Mutating a minibinder against a Marinobacter HPt domain-containing protein

Target sequence, possibly a single domain of the protein: MNDKPHLDEEALAELKDVMEEEFDVLIQTYLADSRSRIESLEQALSENNPDIFAKTAHSFKGSSINIGAPRLGQVCFEAEKLGKAGALEQAPAVLEQIYTEFREVQQRLENFG

Starting binder, 67 residues: SELRRFLRRIFNILRGPDGTTELLVRFLWRFFQRQQPEGTYEDFLDILAEIFDDEDDRAFLAFARSQ

Folding the sequences together gives this model.
């Protein structure tokens, strides 16, 4: 079913080597941006705004894949699909999955290295 | 190729709705400088323009050019 790891640790290690002393700032920026995106998803849902929901999920998917969080990226992709389809009645469940996976990613990123 | 791959990756991590454009340009530029110590900011802008040719990237490129 979901065979993606929470973190792609090889990709993350590669990024750490490339970023050197800025790696920690990159991680904290990703986490702060991600919290803002979760708030934006909540607001888009409460306002019944599928376009903003899809666009926010799309950007969250991209940042998560690239930081090395493929499972979170996949859940964000499911959220994006719901927004594009205008099917926000299903969005609370996928948003809960995003919360759960983001907490896991945050914990693992903070303990990485 | 590796330079461009990591520029894209860093861009996609840091591009966000909350005004991260200045931080984004700074991080990409510092990464570029490490990989291309003799490269100029104009060389950096040329590479950004190659990589980020999407309509959605225009505001980012305009900001980078203003720096």
């Amino acid at each position: 079913m979901n065979d993606k790891p929470h973190l792609d640790e090889e990709a993350l290690a590669e990024l750490k080597d490339v970023m050197e002393e800025e790696f920690d700032v990159l991680i904290q920026t990703y986490l702060a941006d991600s919290r803002s995106r979760i708030e934006s998803l909540e607001q888009a849902l409460s306002e019944n705004n599928p376009d903003i929901f899809a666009k926010t999920a799309h950007s969250f998917k991209g940042s998560s894949i690239n930081i090395g969080a493929p499972r979170l990226g996949q859940v964000c992709f499911e959220a994006e699909k719901l927004g594009k389809a205008g099917a926000l009645e299903q969005a609370p469940a996928v948003l809960e999955q995003i919360y759960t996976e983001f907490r896991e990613v945050q914990q693992r990123l903070e303990n990485f290295g | 190729s590796e330079l461009r791959r990591f520029l894209r990756r860093i861009f996609n991590i840091l591009r966000g709705p909350d005004g991260t454009t200045e931080l984004l340009v700074r991080f990409l530029w510092r990464f570029f400088q490490r990989q291309q110590p003799e490269g100029t900011y104009e060389d950096f802008l040329d590479i950004l323009a190659e990589i980020f040719d999407d309509e959605d990237d225009r505001a980012f490129l305009a900001f980078a050019r203003s720096q």

The site is mostly helical. The target offers a nonpolar surface formed by Leu15, Val18, Met19, Val25, Leu26, Tyr30 and Ile67, with acidic Glu14, Glu20, Glu21 and Glu22 nearby. The binder meets it with its first two helices and the loop between them, which lies near target Asp33, Ser36 and Arg37. All structures here are models, and every verdict on binding is computed from the modelled interface, not measured.

Each mutant is made from, and compared with, the current lead, which is at first the starting binder.

1. What does Phe6Leu do in the binder's first helix? Predicted binding is essentially unchanged, and the lead stays. Phenylalanine rests against target Glu14 and Val18, while leucine keeps only Val18. A few contacts elsewhere also lapse, including binder Asp18's hydrogen bond to target Ser36. An aromatic ring appears dispensable here.

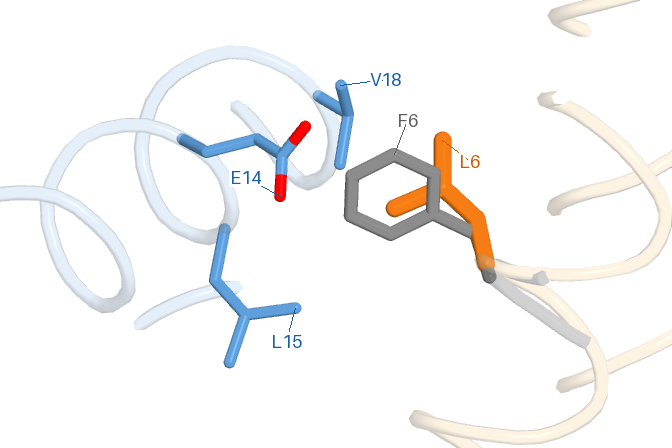
Phe6Leu beside target Glu14, Leu15 and Val18, with the old side chain gray, the new one orange and target residues blue. The close-ups each come from a single predicted structure, whose polar contacts are dashed; some don't hold up in repeat predictions, and the text doesn't count them.

2. How does Arg34Tyr fare in the second helix? It is predicted to impair binding and is dropped. Arginine forms salt bridges with target Glu20 and Glu21, whereas tyrosine only touches and hydrogen-bonds to Glu20. Binder Arg9 and Arg15 also lose polar contacts. A neutral ring is probably a poor substitute for positive charge beside this acidic loop.

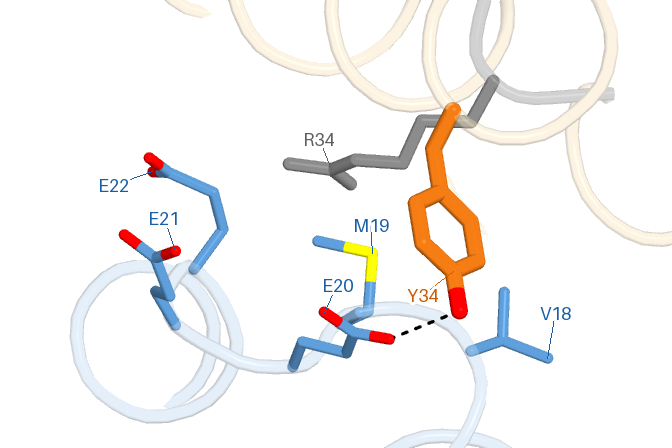
Arg34Tyr with target Val18, Met19 and Glu20 to Glu22.

3. What follows from combining Arg5Lys, Ile13Met and Gly16Ala? The calculation strongly disfavors the mutant, which is discarded without a reliable placement on the target. In the lead, Arg5 pairs with target Glu14, Gly16 skims target Asp33 and Arg37, and Ile13 nestles among target Leu15, Leu26, Tyr30, Asn66 and Ile67. Reshaping so enclosed a side chain is a plausible cause, but the mutations cannot be separated.

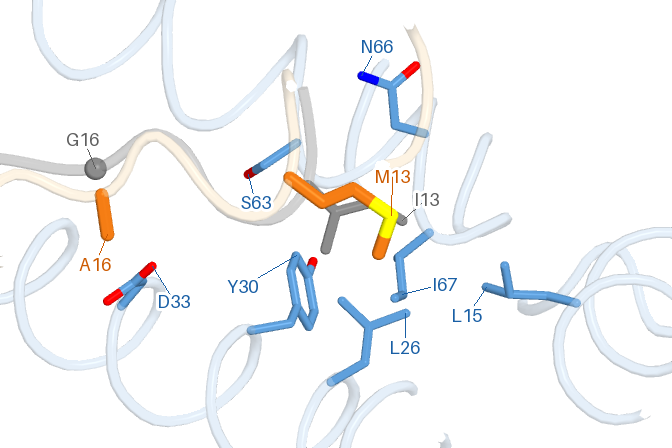
Ile13Met and Gly16Ala near target Leu26, Tyr30, Asp33 and Ile67.

4. And Ile10Val, Ile13Phe and Asp18Asn together? Binding is predicted to be much impaired, again with no dependable model of the complex, so none is kept. The mutant shortens Ile10, which lies on target Met19, enlarges Ile13, and neutralizes Asp18 beside target Asp33. Phenylalanine might crowd the hollow that holds Ile13, though this is not tested alone.

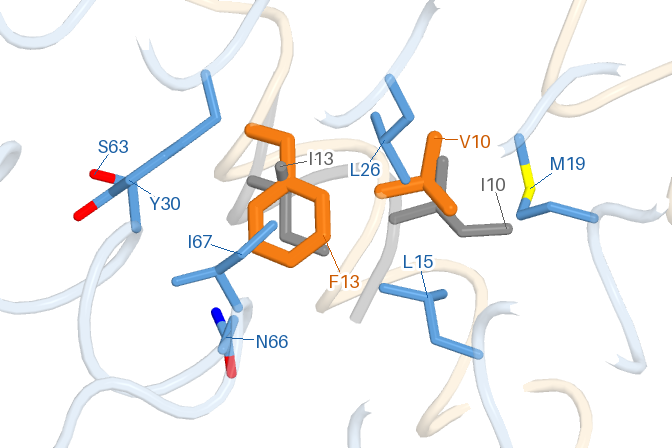
Ile13Phe and Ile10Val near target Leu15, Met19, Leu26 and Ile67.

5. What happens with Phe27Ile in the second helix? The mutation is predicted to improve binding, giving a new lead. Phenylalanine presses against target Met19, Glu22 and Val25, while isoleucine just grazes Met19 and Val25. Reduced contact does not itself explain a gain; perhaps the smaller side chain lets the helix settle more comfortably.

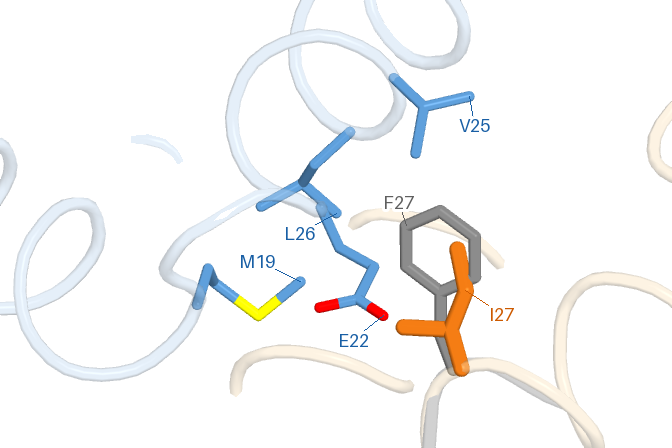
Phe27Ile with target Met19, Glu22, Val25 and Leu26.

6. Where do Arg9His, Ile13Val and Arg15Asp take the design? The calculation heavily disfavors them and finds no convincing bound arrangement, so the lead stands. Arg9 hydrogen-bonds to the backbone of target Ala11 and Asn66, a span histidine probably cannot match. Valine shrinks the side chain against target Leu26 and Ile67, and aspartate reverses the charge where the binder's backbone bonds to target Arg37. Any of these could contribute.

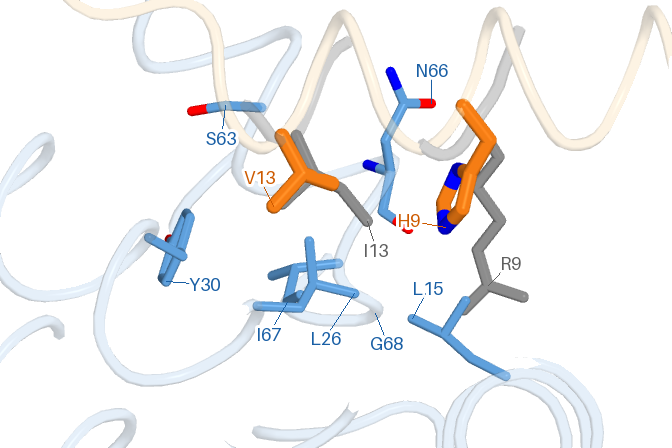
Ile13Val and Arg9His near target Leu15, Leu26, Asn66 and Ile67.

7. What is the joint effect of Phe6Val, Gly16Asp, Leu23Asn and Phe31Trp? A large impairment of binding is predicted, and all are dropped. Val6 keeps target Val18 but loses Glu14 and Leu15. Asp16 makes no lasting contact, and Asn23, like leucine, only brushes target Thr29. Trp31 trades packing on target Val18 for a hydrogen bond to its backbone and contact with Met19. Thinner packing, or added acid near target Asp33, may outweigh that bond.

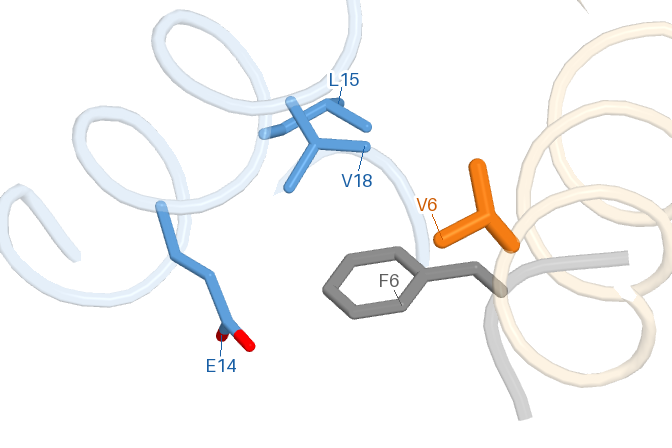
Phe6Val with target Glu14, Leu15 and Val18.

8. What does Leu14Tyr do at the end of the first helix? It is strongly disfavored by the calculation and is not kept. Both side chains lie against target Leu26 and Thr29. Tyrosine even adds a hydrogen bond to the Leu26 backbone, and binder Ile13 gains a backbone bond to target Ser63, although binder Asp18 releases target Ser36. These contacts hardly explain the penalty; the spot may simply fit leucine's shape better.

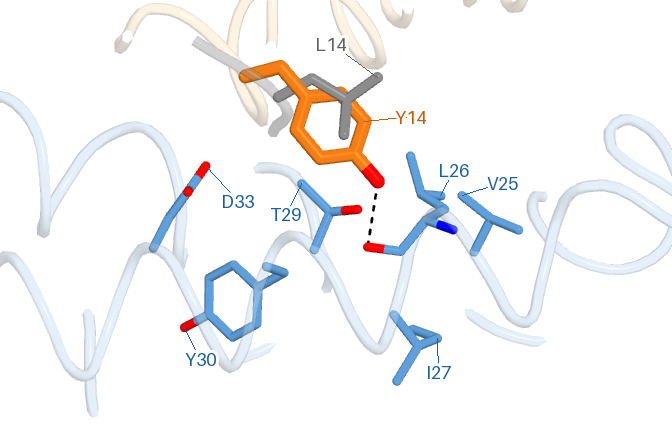
Leu14Tyr with target Leu26, Thr29, Tyr30 and Asp33.

9. How do Ile10Val, Ile13Val and Leu14Val perform as a set? They are predicted to impair binding severely, leaving the lead in place. The valines still reach target Met19, Leu26, Thr29, Asn66 and Ile67, but the binder's loop loses its hydrogen bonds to target Ser36 and Arg37. Shorter side chains may fill the interface less snugly, and valine is also a poorer helix former.

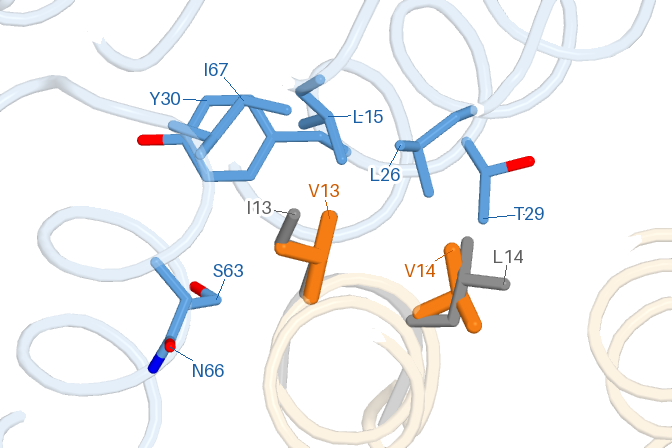
Ile13Val and Leu14Val near target Leu26, Thr29, Tyr30 and Ile67.

10. What comes of Asn12Leu, Leu14Glu, Asp18Lys and Phe31Met? The calculation disfavors this mutant by a wide margin and cannot position it reliably, so it is set aside. The original residues touch target Asn66, Leu26 and Thr29, Ser36, and Val18, respectively. Putting glutamate's charge against Leu26 is a likely liability, but it is not isolated.

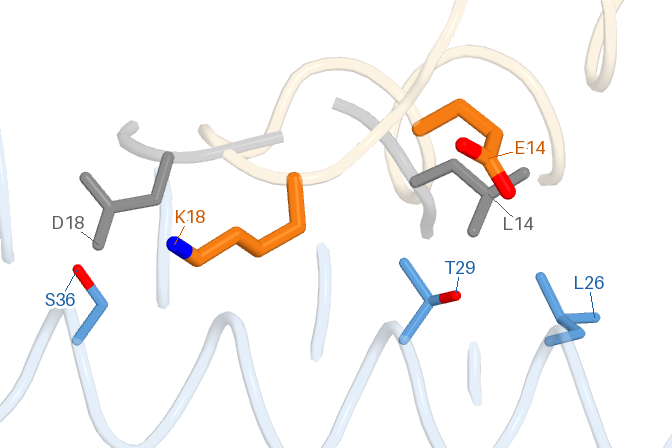
Leu14Glu and Asp18Lys near target Leu26, Thr29 and Ser36.

11. What does Glu2Arg change near the binder's N-terminus? The calculation is indifferent, and Glu2 stays. Glutamate has no persistent partner in the current lead, and arginine merely grazes target Val18. Positive charge seems to earn little without a salt bridge, even on an acidic target.

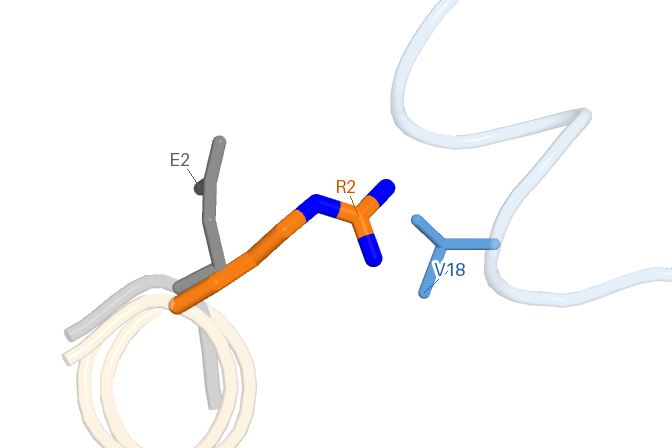
Glu2Arg beside target Val18.

12. How about Arg26Tyr in the second helix? Predicted binding stays about level, so the lead is unchanged. Arginine makes no steady contact, and tyrosine lightly touches target Glu22. Binder Arg30 gains a salt bridge to target Glu21 and Leu23 settles on target Thr29, while Asp18 loses target Ser36. These shifts may roughly cancel.

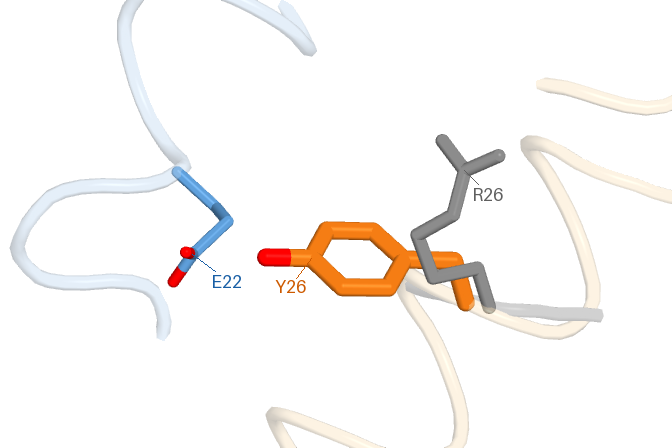
Arg26Tyr beside target Glu22.

13. What is the effect of Ala59Pro in the fourth helix? It is neutral in the calculation and is not adopted. Neither residue engages the target. Proline tends to disrupt helices, so an unchanged interface prediction is no assurance that the fold is equally stable.

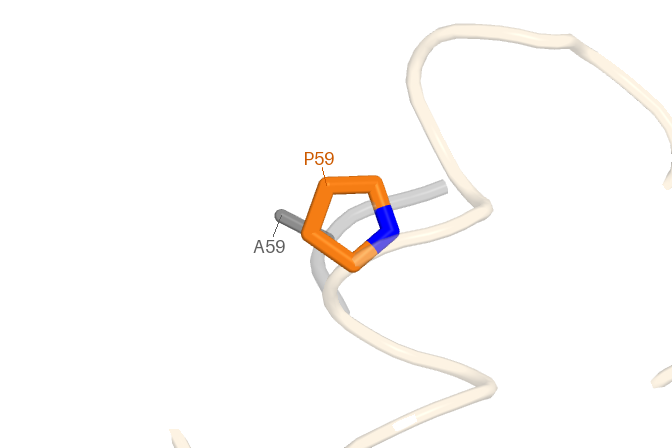
Ala59Pro, with no target residue close enough to draw.

14. What do Leu23Phe, Phe31Leu and Arg34Gln do to the second helix? They are predicted to impair binding greatly and are discarded. The binder docks differently, with Phe23 against target Leu26, Tyr30 and Asn66, residues that its first helix otherwise engages. Leu31 moves from target Val18 to Met19, Glu22 and Val25. Gln34 touches target Val25, giving up arginine's salt bridge to Glu22 and its bonds to the Val18 and Met19 backbone. Losing that charge may help unseat the binder.

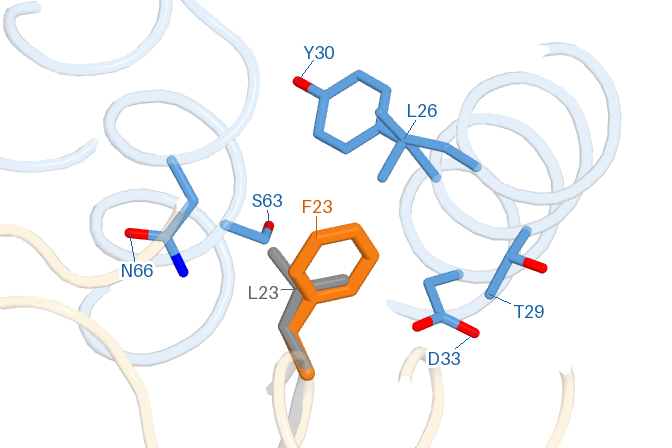
Leu23Phe with target Leu26, Thr29, Tyr30 and Asn66, the old binder laid onto the new pose.

15. What happens with Arg30Tyr? This single mutation is strongly disfavored, yields no trustworthy bound model, and is dropped. Arg30 forms a salt bridge with target Glu22 that tyrosine cannot make. That pairing probably helps anchor the second helix, although the ring's shape could also interfere.

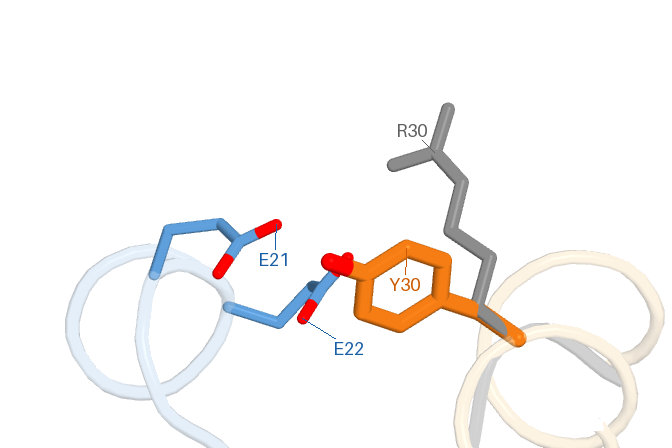
Arg30Tyr near target Glu21 and Glu22, the mutant laid onto the earlier design's pose.

16. How does the combination of Arg15Lys, Asp18Asn, Arg26Tyr and Arg34Lys fare? The calculation favors it, and all four enter the lead. Lys15 preserves the backbone bond to target Arg37, and Tyr26 skims target Glu22. Asn18 keeps target Ser36 and adds hydrogen bonds to Ala32's backbone and to Asp33, an acid that aspartate would tend to repel. Lys34 loses the target Val18 backbone bond but pairs with Glu21 as well as Glu22, as binder Arg30 now does too. Better charge matching is a plausible explanation, though no single mutation can take the credit, and Asp18Asn also occurs in the disfavored mutant 4.

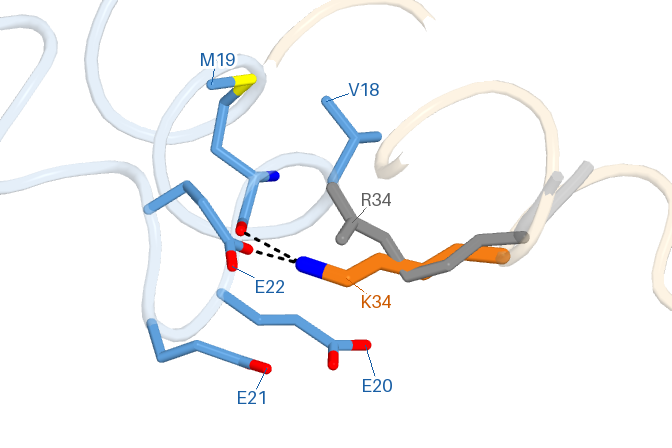
Arg34Lys with target Val18, Met19 and Glu20 to Glu22.

17. What does Leu24Ile do in the second helix? It is predicted to improve binding and is carried forward. Neither side chain has steady contact with the target, so the contacts offer no explanation. A change in the binder's internal packing is one possibility.

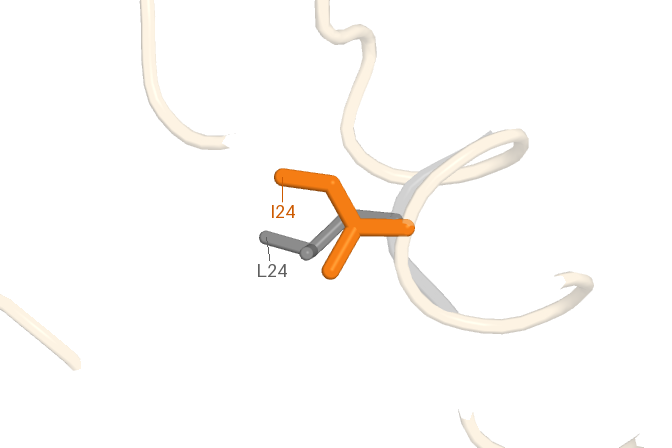
Leu24Ile, with no target residue near enough to show.

18. What results from Phe6Leu, Gly19Ala and Asp53Thr? The mutant is favored by the calculation and becomes the lead. Leu6 holds target Glu14 and Val18 but gives up Leu15. Ala19, like glycine, brushes target Thr29 and Asp33, and position 53 has no lasting target contact either way. The contacts do not account for the gain. Phe6Leu alone is neutral in the starting binder, and alanine might stiffen the loop, but neither is isolated here.

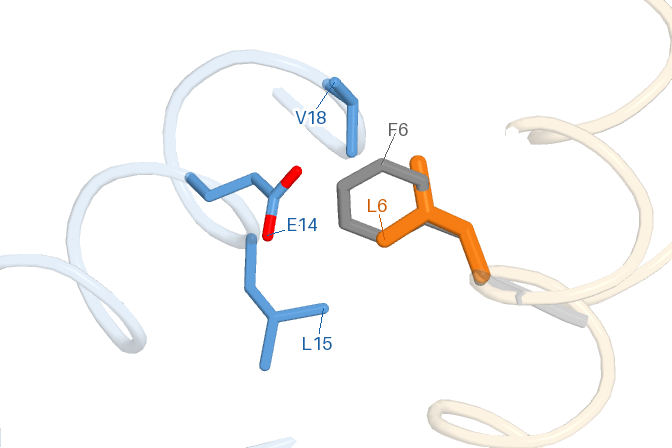
Phe6Leu with target Glu14, Leu15 and Val18.

This lead is the best design overall, with a confidently modelled interface and far better predicted binding than the start. It carries Phe6Leu, Arg15Lys, Asp18Asn, Gly19Ala, Leu24Ile, Arg26Tyr, Phe27Ile, Arg34Lys and Asp53Thr.

Final sequence: SELRRLLRRIFNILKGPNATTELIVYILWRFFQKQQPEGTYEDFLDILAEIFTDEDDRAFLAFARSQ

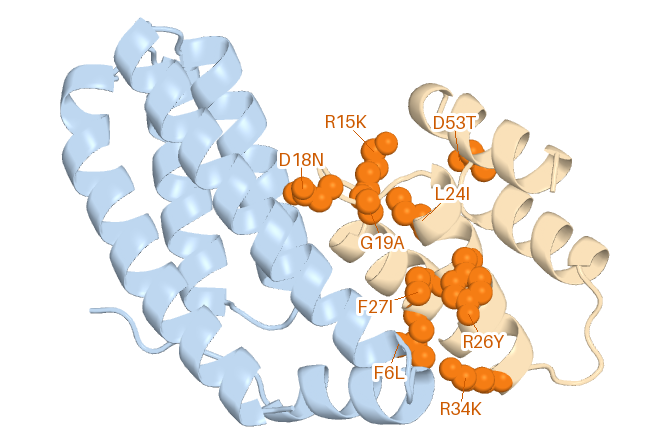
The whole final complex, with the target pale blue, the binder pale orange and side chains that differ from the start as orange spheres.

The predictions favor a binder with medium-sized aliphatic side chains on the target's nonpolar surface: Ile10 on target Met19, Ile13 among Leu26, Asn66 and Ile67, and Leu14 on Leu26 and Thr29. Every mutant altering these positions is strongly disfavored, though only position 14 is tested alone. Isoleucine is preferred to phenylalanine at 27, and leucine suffices at 6.

They also favor positive charge where it can pair, with Arg30 and a lysine or arginine at 34 facing target Glu21 and Glu22. The best model retains binder Arg5 and Arg9 against target Glu14 and Phe31 on target Val18, and places a neutral hydrogen-bonding Asn18 beside target Asp33 and Ser36. By these calculations, the things to avoid are neutral replacements at 30 or 34, tyrosine at 14, and shrinking positions 10, 13 and 14 together, however many contacts the replacements seem to keep.